# A minibinder against a response regulator receiver domain

The target was a response regulator receiver domain-containing protein from Oxalobacteraceae: MDQSTPTKRILIIDDNRQAADVAAELLSLYGYQTAVAYNGAEGLQSANDLAPDVILLDLGMPGMDGFQVAAALRAQPQFADLALVAFTAWGDKGTRQRTQDAGFDQHITKPAGMEEILRAIGTACDMRASFARKIA

The starting design was a 68-residue minibinder: PSRKELLRWAERIKQRLKRALIKIAKKNGLIFDEKFFEREVKEFVKKPFTQEEFLPFLYDVAKRSLYQ

Folding the sequences together gives this model.
Amino acid sequence: MDQSTPTKRILIIDDNRQAADVAAELLSLYGYQTAVAYNGAEGLQSANDLAPDVILLDLGMPGMDGFQVAAALRAQPQFADLALVAFTAWGDKGTRQRTQDAGFDQHITKPAGMEEILRAIGTACDMRASFARKIA
Amino acid sequence: PSRKELLRWAERIKQRLKRALIKIAKKNGLIFDEKFFEREVKEFVKKPFTQEEFLPFLYDVAKRSLYQ
Repeated sequence: MDQSTPTKRILIIDDNRQAADVAAELLSLYGYQTAVAYNGAEGLQSANDLAPDVILLDLGMPGMDGFQVAAALRAQPQFADLALVAFTAWGDKGTRQRTQDAGFDQHITKPAGMEEILRAIGTACDMRASFARKIA
Repeated sequence: PSRKELLRWAERIKQRLKRALIKIAKKNGLIFDEKFFEREVKEFVKKPFTQEEFLPFLYDVAKRSLYQ
């Protein structure tokens, strides 16, 4: 079926409201459908409502942090193809290993330009598509 | 696209983003520095550019146009 290839949906989960809103608007100019959530609990609700293709997820949110959100998402079979991109101020080797171990497909260290964000989104989506094809 | 077509496209995108930035600023209790935004775009488009260069520039200037 070559019909039904809808615009990719991106959910941004970040407690920095203006940063999330600006990123969502810019990504929409690139042709994505975007939505924002400003905390982990709101993000999980939005993920279930929207069924996004990609989540840009801040790790250092108060309350439910990004690792807890990622764990909750990865526990749900319906999100097996979901691309998770960590978008966080922490870029040290330990944090990158933690995001990899937690099931994030890509890690962006803030601050980041739009080119880096787009590259990470594309790479994460390609990895999920590639894994689906390489089942042994 | 021709330079005329590119400038027309850039103006449309700028106006769309400007309207969004006004809303974002109001929503978040911030100031949108419209004069700064307009000046930065005006300076950028004086030189040749591509669509691929314009949107990342807009992301950078948008973030710099919002403040407490």

The site centred on the target helix running from Arg17 to Tyr30. It offered a hydrophobic strip of Val22, Ala23, Leu26, Leu29 and Tyr30, bordered by polar Arg17, Gln18, Asp21 and Glu25. The binder laid helix 1 along the strip and its border, while helix 3 reached from the strip to a neighbouring target segment, Ala112 to Ile117.

All structures and effects on binding were computational judgements from a modelled interface, not measurements. Each candidate carried one swap and was compared with the reference, the best design up to that point, which was initially the starting sequence.

## Around target Asp21 and Val22

Against the target, the L21I candidate was predicted to perform far worse than the reference. Binder Leu21, in helix 1, had only grazed target Val22, yet with isoleucine the binder could not be placed reliably. So light a contact did not explain the loss, though branching next to the backbone may have disturbed the binder's own packing.

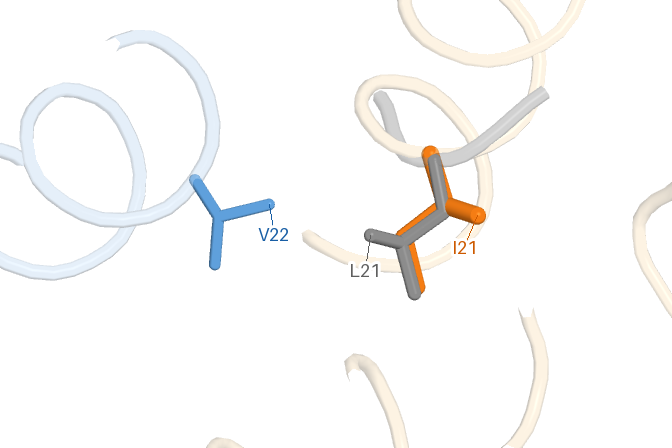
L21I beside target Val22, with the old side chain in gray, the new one in orange and the target in blue. Only one of the repeated predictions is pictured each time, with dashes for its possible hydrogen bonds; the text follows the consensus of the predictions, so the two can differ.

Modelling N28D suggested much poorer binding. Binder Asn28, at the end of helix 1, had hydrogen-bonded to target Asp21. Aspartate formed a salt bridge with target Arg17 but put a negative charge beside Asp21. Binder Lys27 also came close to the like-charged Arg17, and binder Ile24 left target Val22. Repulsion probably outweighed the new ion pair.

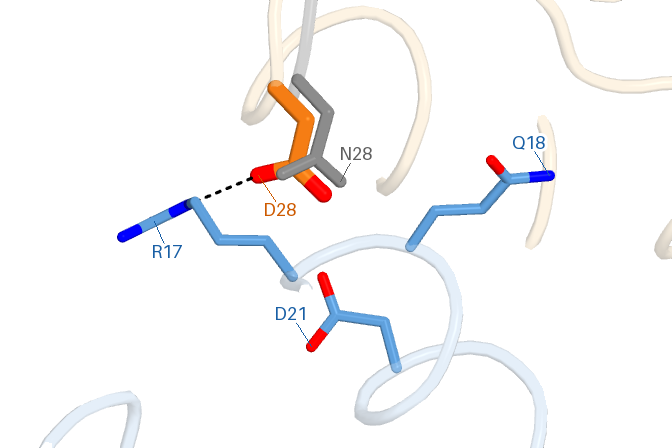
N28D with target Arg17, Gln18 and Asp21.

The I24V candidate lost much of its predicted affinity. Binder Ile24, in helix 1, had rested against target Asp21 and Val22, and valine gave no dependable model of the complex. Valine is just one carbon smaller, which suggested that the full reach of isoleucine mattered.

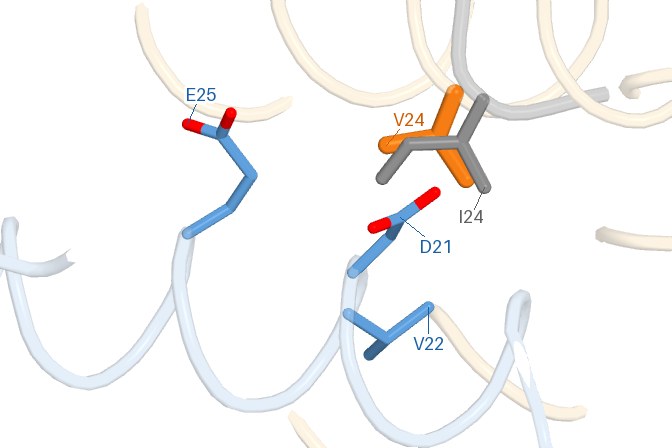
I24V with target Asp21, Val22 and Glu25.

Introduced into the reference, K63F produced a large loss in computed binding. Binder Lys63, in helix 3, had brushed target Val22 and Ala112. With phenylalanine the binding geometry became uncertain, perhaps because a broad, rigid ring did not fit there.

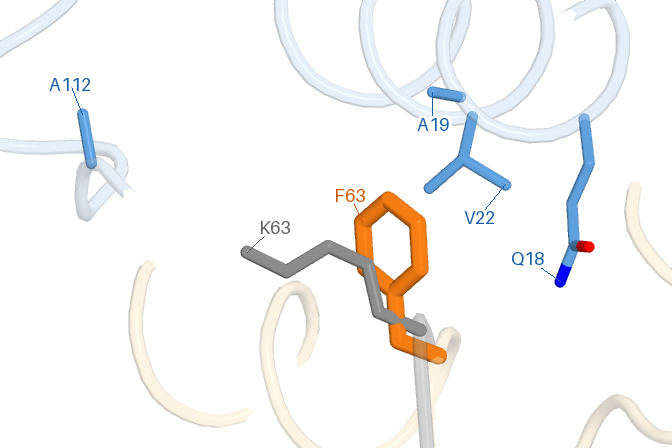
K63F with target Gln18, Ala19, Val22 and Ala112.

The I24T candidate fared far worse than the reference in the prediction. No trustworthy arrangement replaced the packing of binder Ile24 on target Asp21 and Val22. Threonine is as short as valine and more polar, consistent with a need for a longer hydrocarbon side chain.

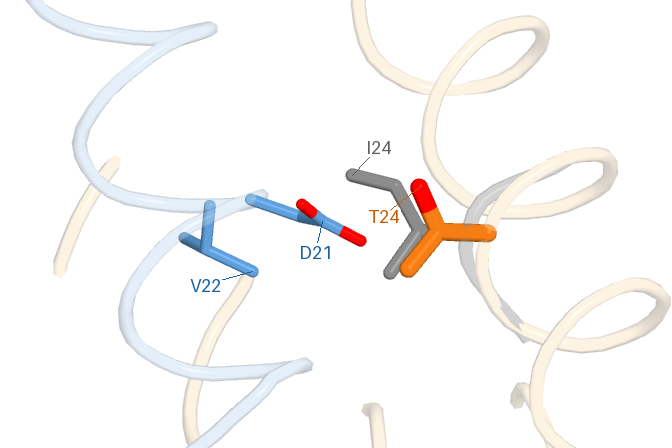
I24T, laid onto the reference pose, with target Asp21 and Val22.

## Along the hydrophobic strip and its polar border

The calculation for L55V pointed to much poorer binding. Binder Leu55, in helix 3, had covered target Leu29 and Tyr30, whereas the valine candidate found no convincing position. The shorter side chain, which is also less suited to a helix, may have failed to reach this end of the strip.

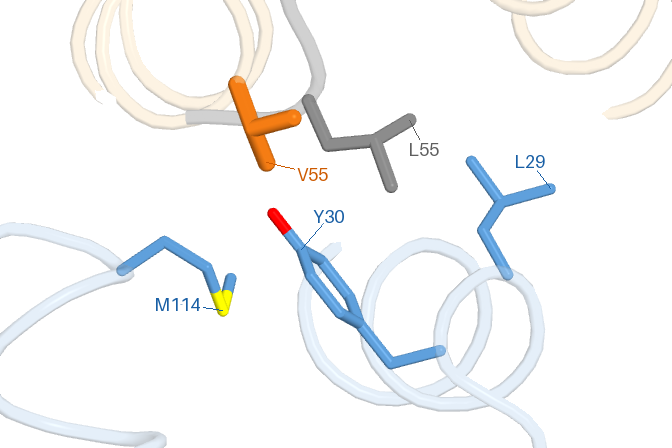
L55V with target Leu29, Tyr30 and Met114.

The L66P candidate lost predicted affinity. Leu66, in the binder's C-terminal tail, had lightly touched target Val22, and proline kept no steady contact. Binder Tyr67 settled on target Gln18, but binder Leu30 left that residue and binder Asn28 lost its hydrogen bond to target Asp21. Proline may have redirected the tail at the expense of those interactions.

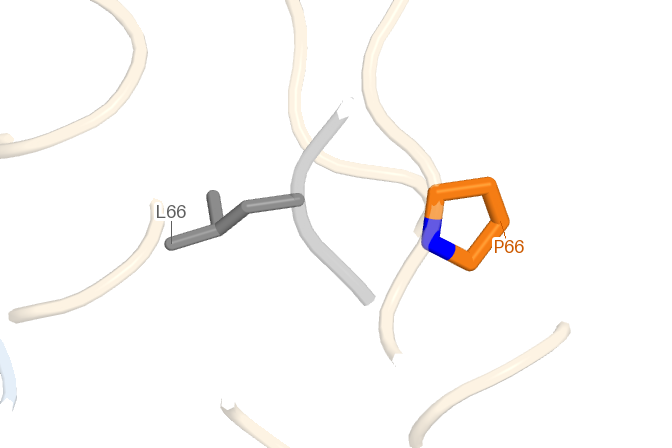
L66P, with the reference binder laid onto the new pose.

Placed in the reference, K27W caused a steep fall in modelled binding. Binder Lys27, in helix 1, had made a salt bridge with target Asp21 and a hydrogen bond to target Tyr38. The tryptophan complex could not be modelled with confidence, plausibly because a bulky, neutral ring could not replace a charged amine on a flexible arm.

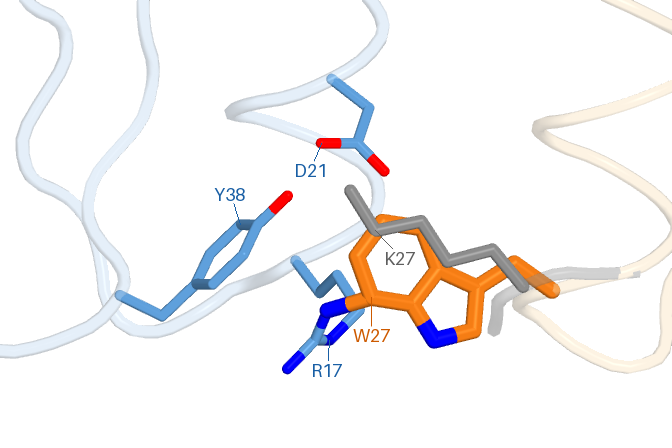
K27W with target Arg17, Asp21 and Tyr38.

Against the target, I24R was expected to do far worse than the reference. The swap removed the isoleucine lying on target Asp21 and Val22 and left the binder's placement unresolved. Arginine could in principle have paired with Asp21, but this position appeared to depend on a close nonpolar fit.

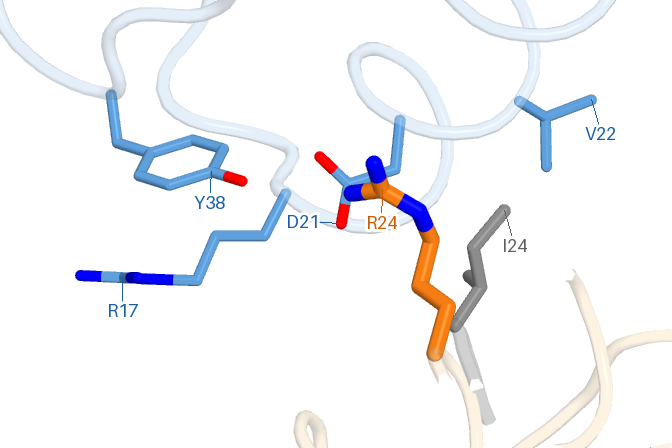
I24R, laid onto the reference pose, with target Arg17, Asp21, Val22 and Tyr38.

Modelling L30P indicated much weaker binding. In the binder loop after helix 1, proline lay against target Gln18 as leucine had, and binder Gln68 added a hydrogen bond to the same residue. The contacts did not account for the loss, although proline may have strained the loop.

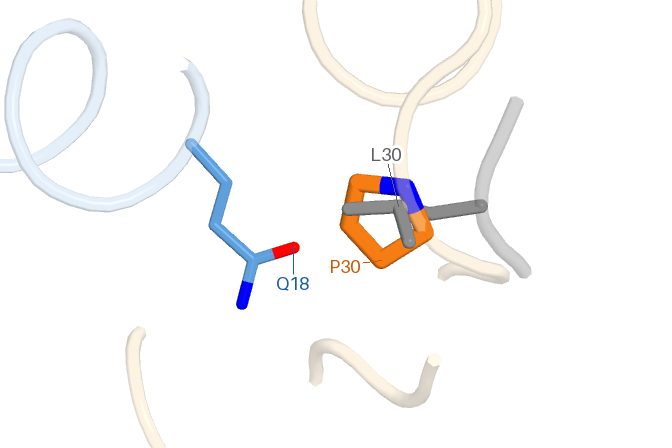
L30P with target Gln18.

The R16L candidate dropped sharply in computed affinity. Leucine at this helix 1 position preserved arginine's contact with target Leu29. Elsewhere, binder Ile13, Pro56 and Tyr59 parted from target Leu29, Glu115 and Gly113, respectively. Such scattered losses suggested that the binder had shifted on the site.

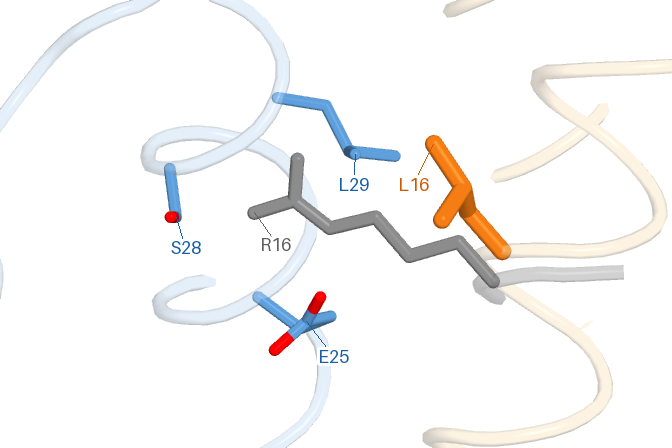
R16L with target Glu25, Ser28 and Leu29.

Built into the reference, A20Y brought a large loss in predicted binding. Binder Ala20, in helix 1, had sat against target Glu25, and tyrosine yielded no reliable complex. Its ring probably needed more room than the facing helices allowed. The starting design remained the reference.

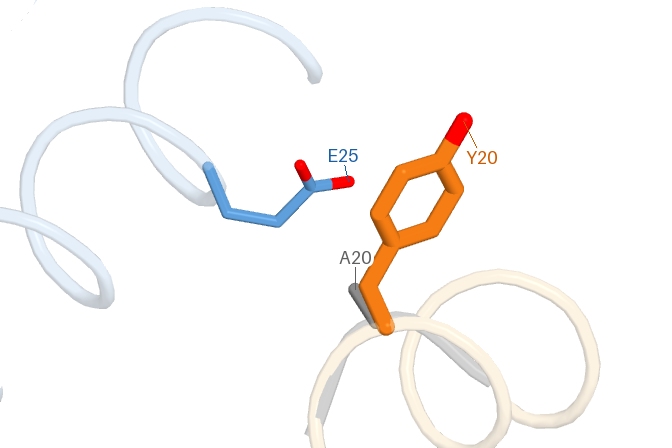
A20Y, laid onto the reference pose, with target Glu25.

## Helix 3 and the loop facing target Gln18

The A62S candidate was predicted to perform better than the reference, and it took over that role. Binder Ala62, in helix 3, had skimmed target Val22, while serine lightly touched both Val22 and Leu26. This small difference did not clearly explain why a hydroxyl helped beside a hydrophobic surface.

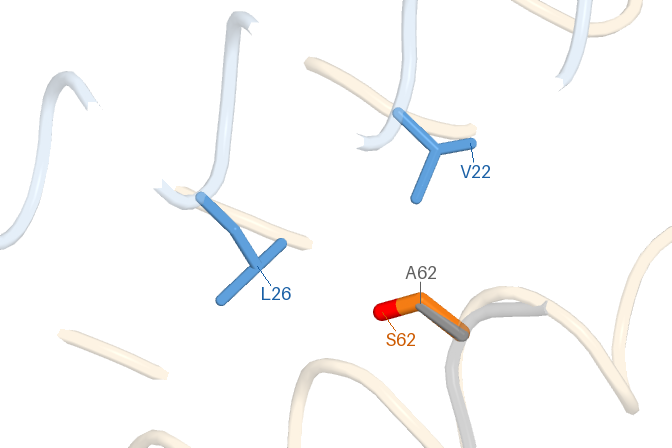
A62S with target Val22 and Leu26.

Modelling K63L suggested better binding, and the swap was carried forward with A62S. Where binder Lys63 had only glanced off target Val22 and Ala112, leucine packed against Val22. A medium-sized aliphatic group seemed to suit this spot better than charged lysine or bulky phenylalanine, although phenylalanine had been tried without A62S.

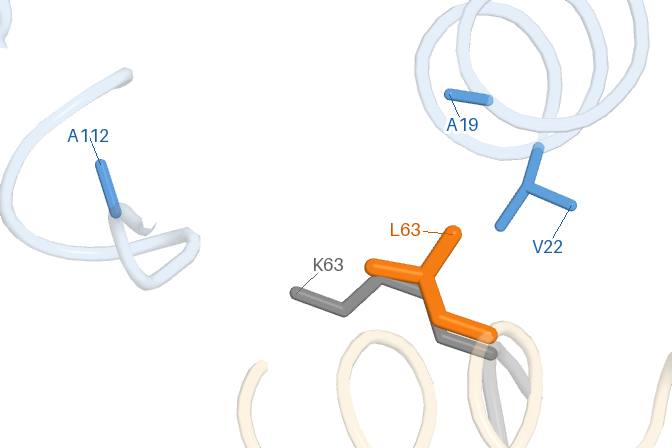
K63L with target Ala19, Val22 and Ala112.

The L30V candidate gained predicted affinity, so this swap joined A62S and K63L in the reference. Valine maintained the binder loop's contact with target Gln18, and binder Asn28 now leaned on target Arg17. A shorter side chain may have let the loop settle closer without the backbone restriction imposed by proline.

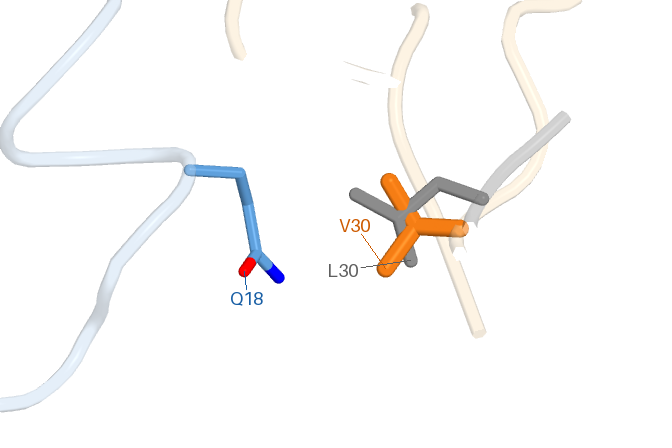
L30V with target Gln18.

## Around target Leu26 and Met114

Introduced into the reference, Y59T produced a large loss in modelled binding. Binder Tyr59, in helix 3, had bridged target Val22, Ala23 and Leu26 on one side and Gly113, Met114 and Ile117 on the other. Threonine reached only Leu26 and Met114. A salt bridge that binder Arg16 had by then formed with target Glu25 also disappeared, as did the packing of binder Ile24 and Leu55 on target Gln18 and Leu29, respectively. The ring probably anchored the wider interface.

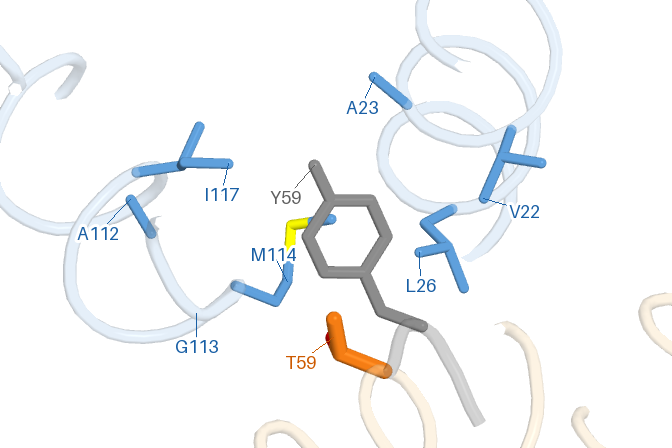
Y59T with target Val22, Ala23, Leu26, Ala112, Gly113, Met114 and Ile117.

Against the target, A20L was computed to perform worse than the reference. Leucine met target Glu25 as binder Ala20 had, but binder Val30 lost touch with target Gln18. Taken with the tyrosine result, this suggested that extra bulk at position 20 hindered the close approach of helix 1.

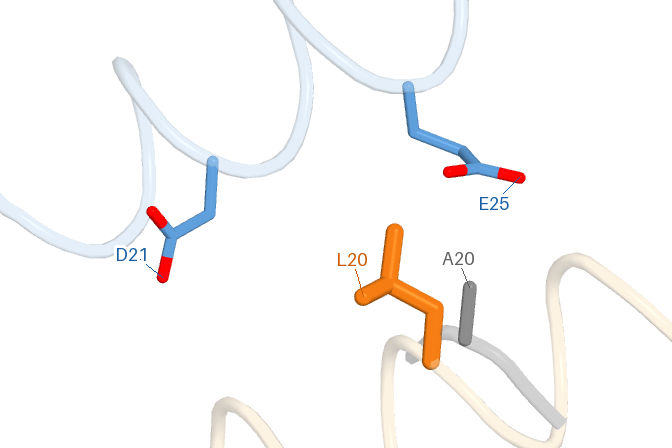
A20L with target Asp21 and Glu25.

The calculation for I13F indicated much poorer binding. Phenylalanine at this helix 1 position still lay on target Leu29, but binder Leu55 no longer did. Binder Arg16 also lost its salt bridge with target Glu25 and its hydrogen bond to target Ser28. The larger ring may have crowded out its neighbours.

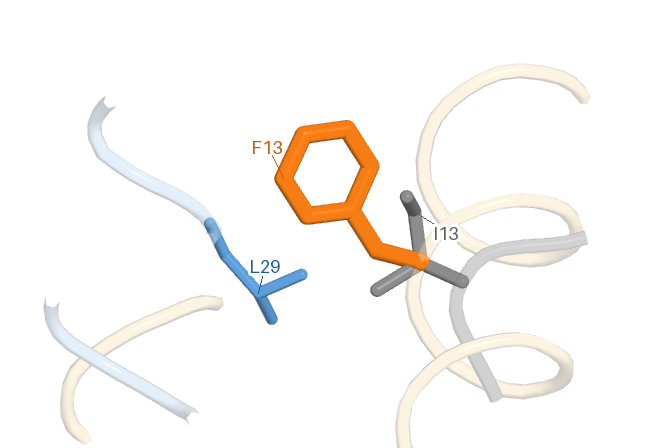
I13F with target Leu29.

The E52D candidate roughly kept its predicted affinity, and the reference stayed unchanged. At this position in binder helix 3, glutamate and aspartate both made only marginal contact with target Glu115. Shortening a peripheral side chain while preserving its charge apparently mattered little.

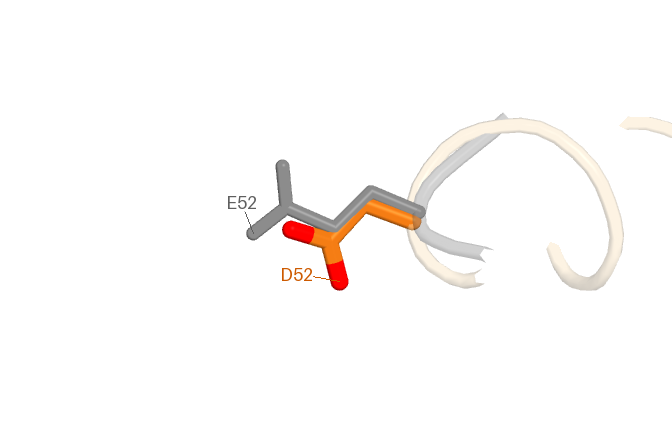
E52D in close-up.

## The interface as a whole

The best design combined A62S, K63L and L30V, ranked far above the start and had a confidently predicted interface: PSRKELLRWAERIKQRLKRALIKIAKKNGVIFDEKFFEREVKEFVKKPFTQEEFLPFLYDVSLRSLYQ

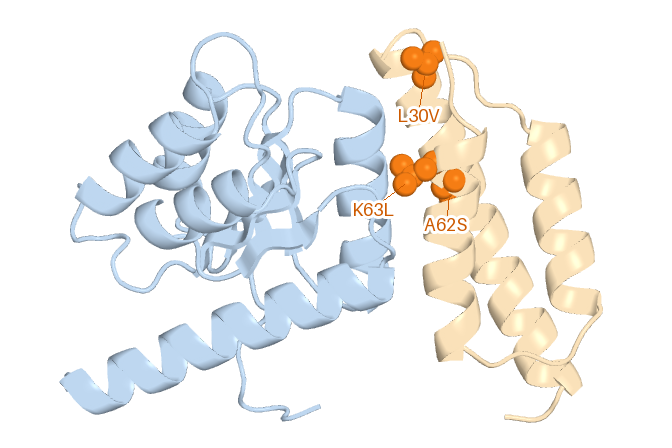
The whole final complex, with the target in pale blue, the binder in pale orange and the A62S, K63L and L30V side chains as orange spheres.

The predictions favored a binder that covered the target's hydrophobic strip with closely fitted side chains. A large aromatic residue, binder Tyr59, linked the strip to the target's Met114 region. Aliphatic residues surrounded it: binder Ile13 and Leu55 on target Leu29, binder Leu17 (never varied) on target Leu26, and binder Ile24 and Leu63 on target Val22. Compact residues were preferred elsewhere in the binder, with alanine at 20, valine at 30 and serine at 62.

Along the polar border, the predictions favored positive charges and hydrogen-bond donors opposite the target's acids, with binder Lys27 and Asn28 facing target Asp21 and binder Arg16 facing target Glu25. They argued against replacing those positive charges with hydrophobic groups or adding an acid beside Asp21. Also disfavored in the binder were shorter side chains at 24, 55 or 59, polar ones at 24, extra bulk at 20, phenylalanine at 13 or 63, and proline at 30 or 66.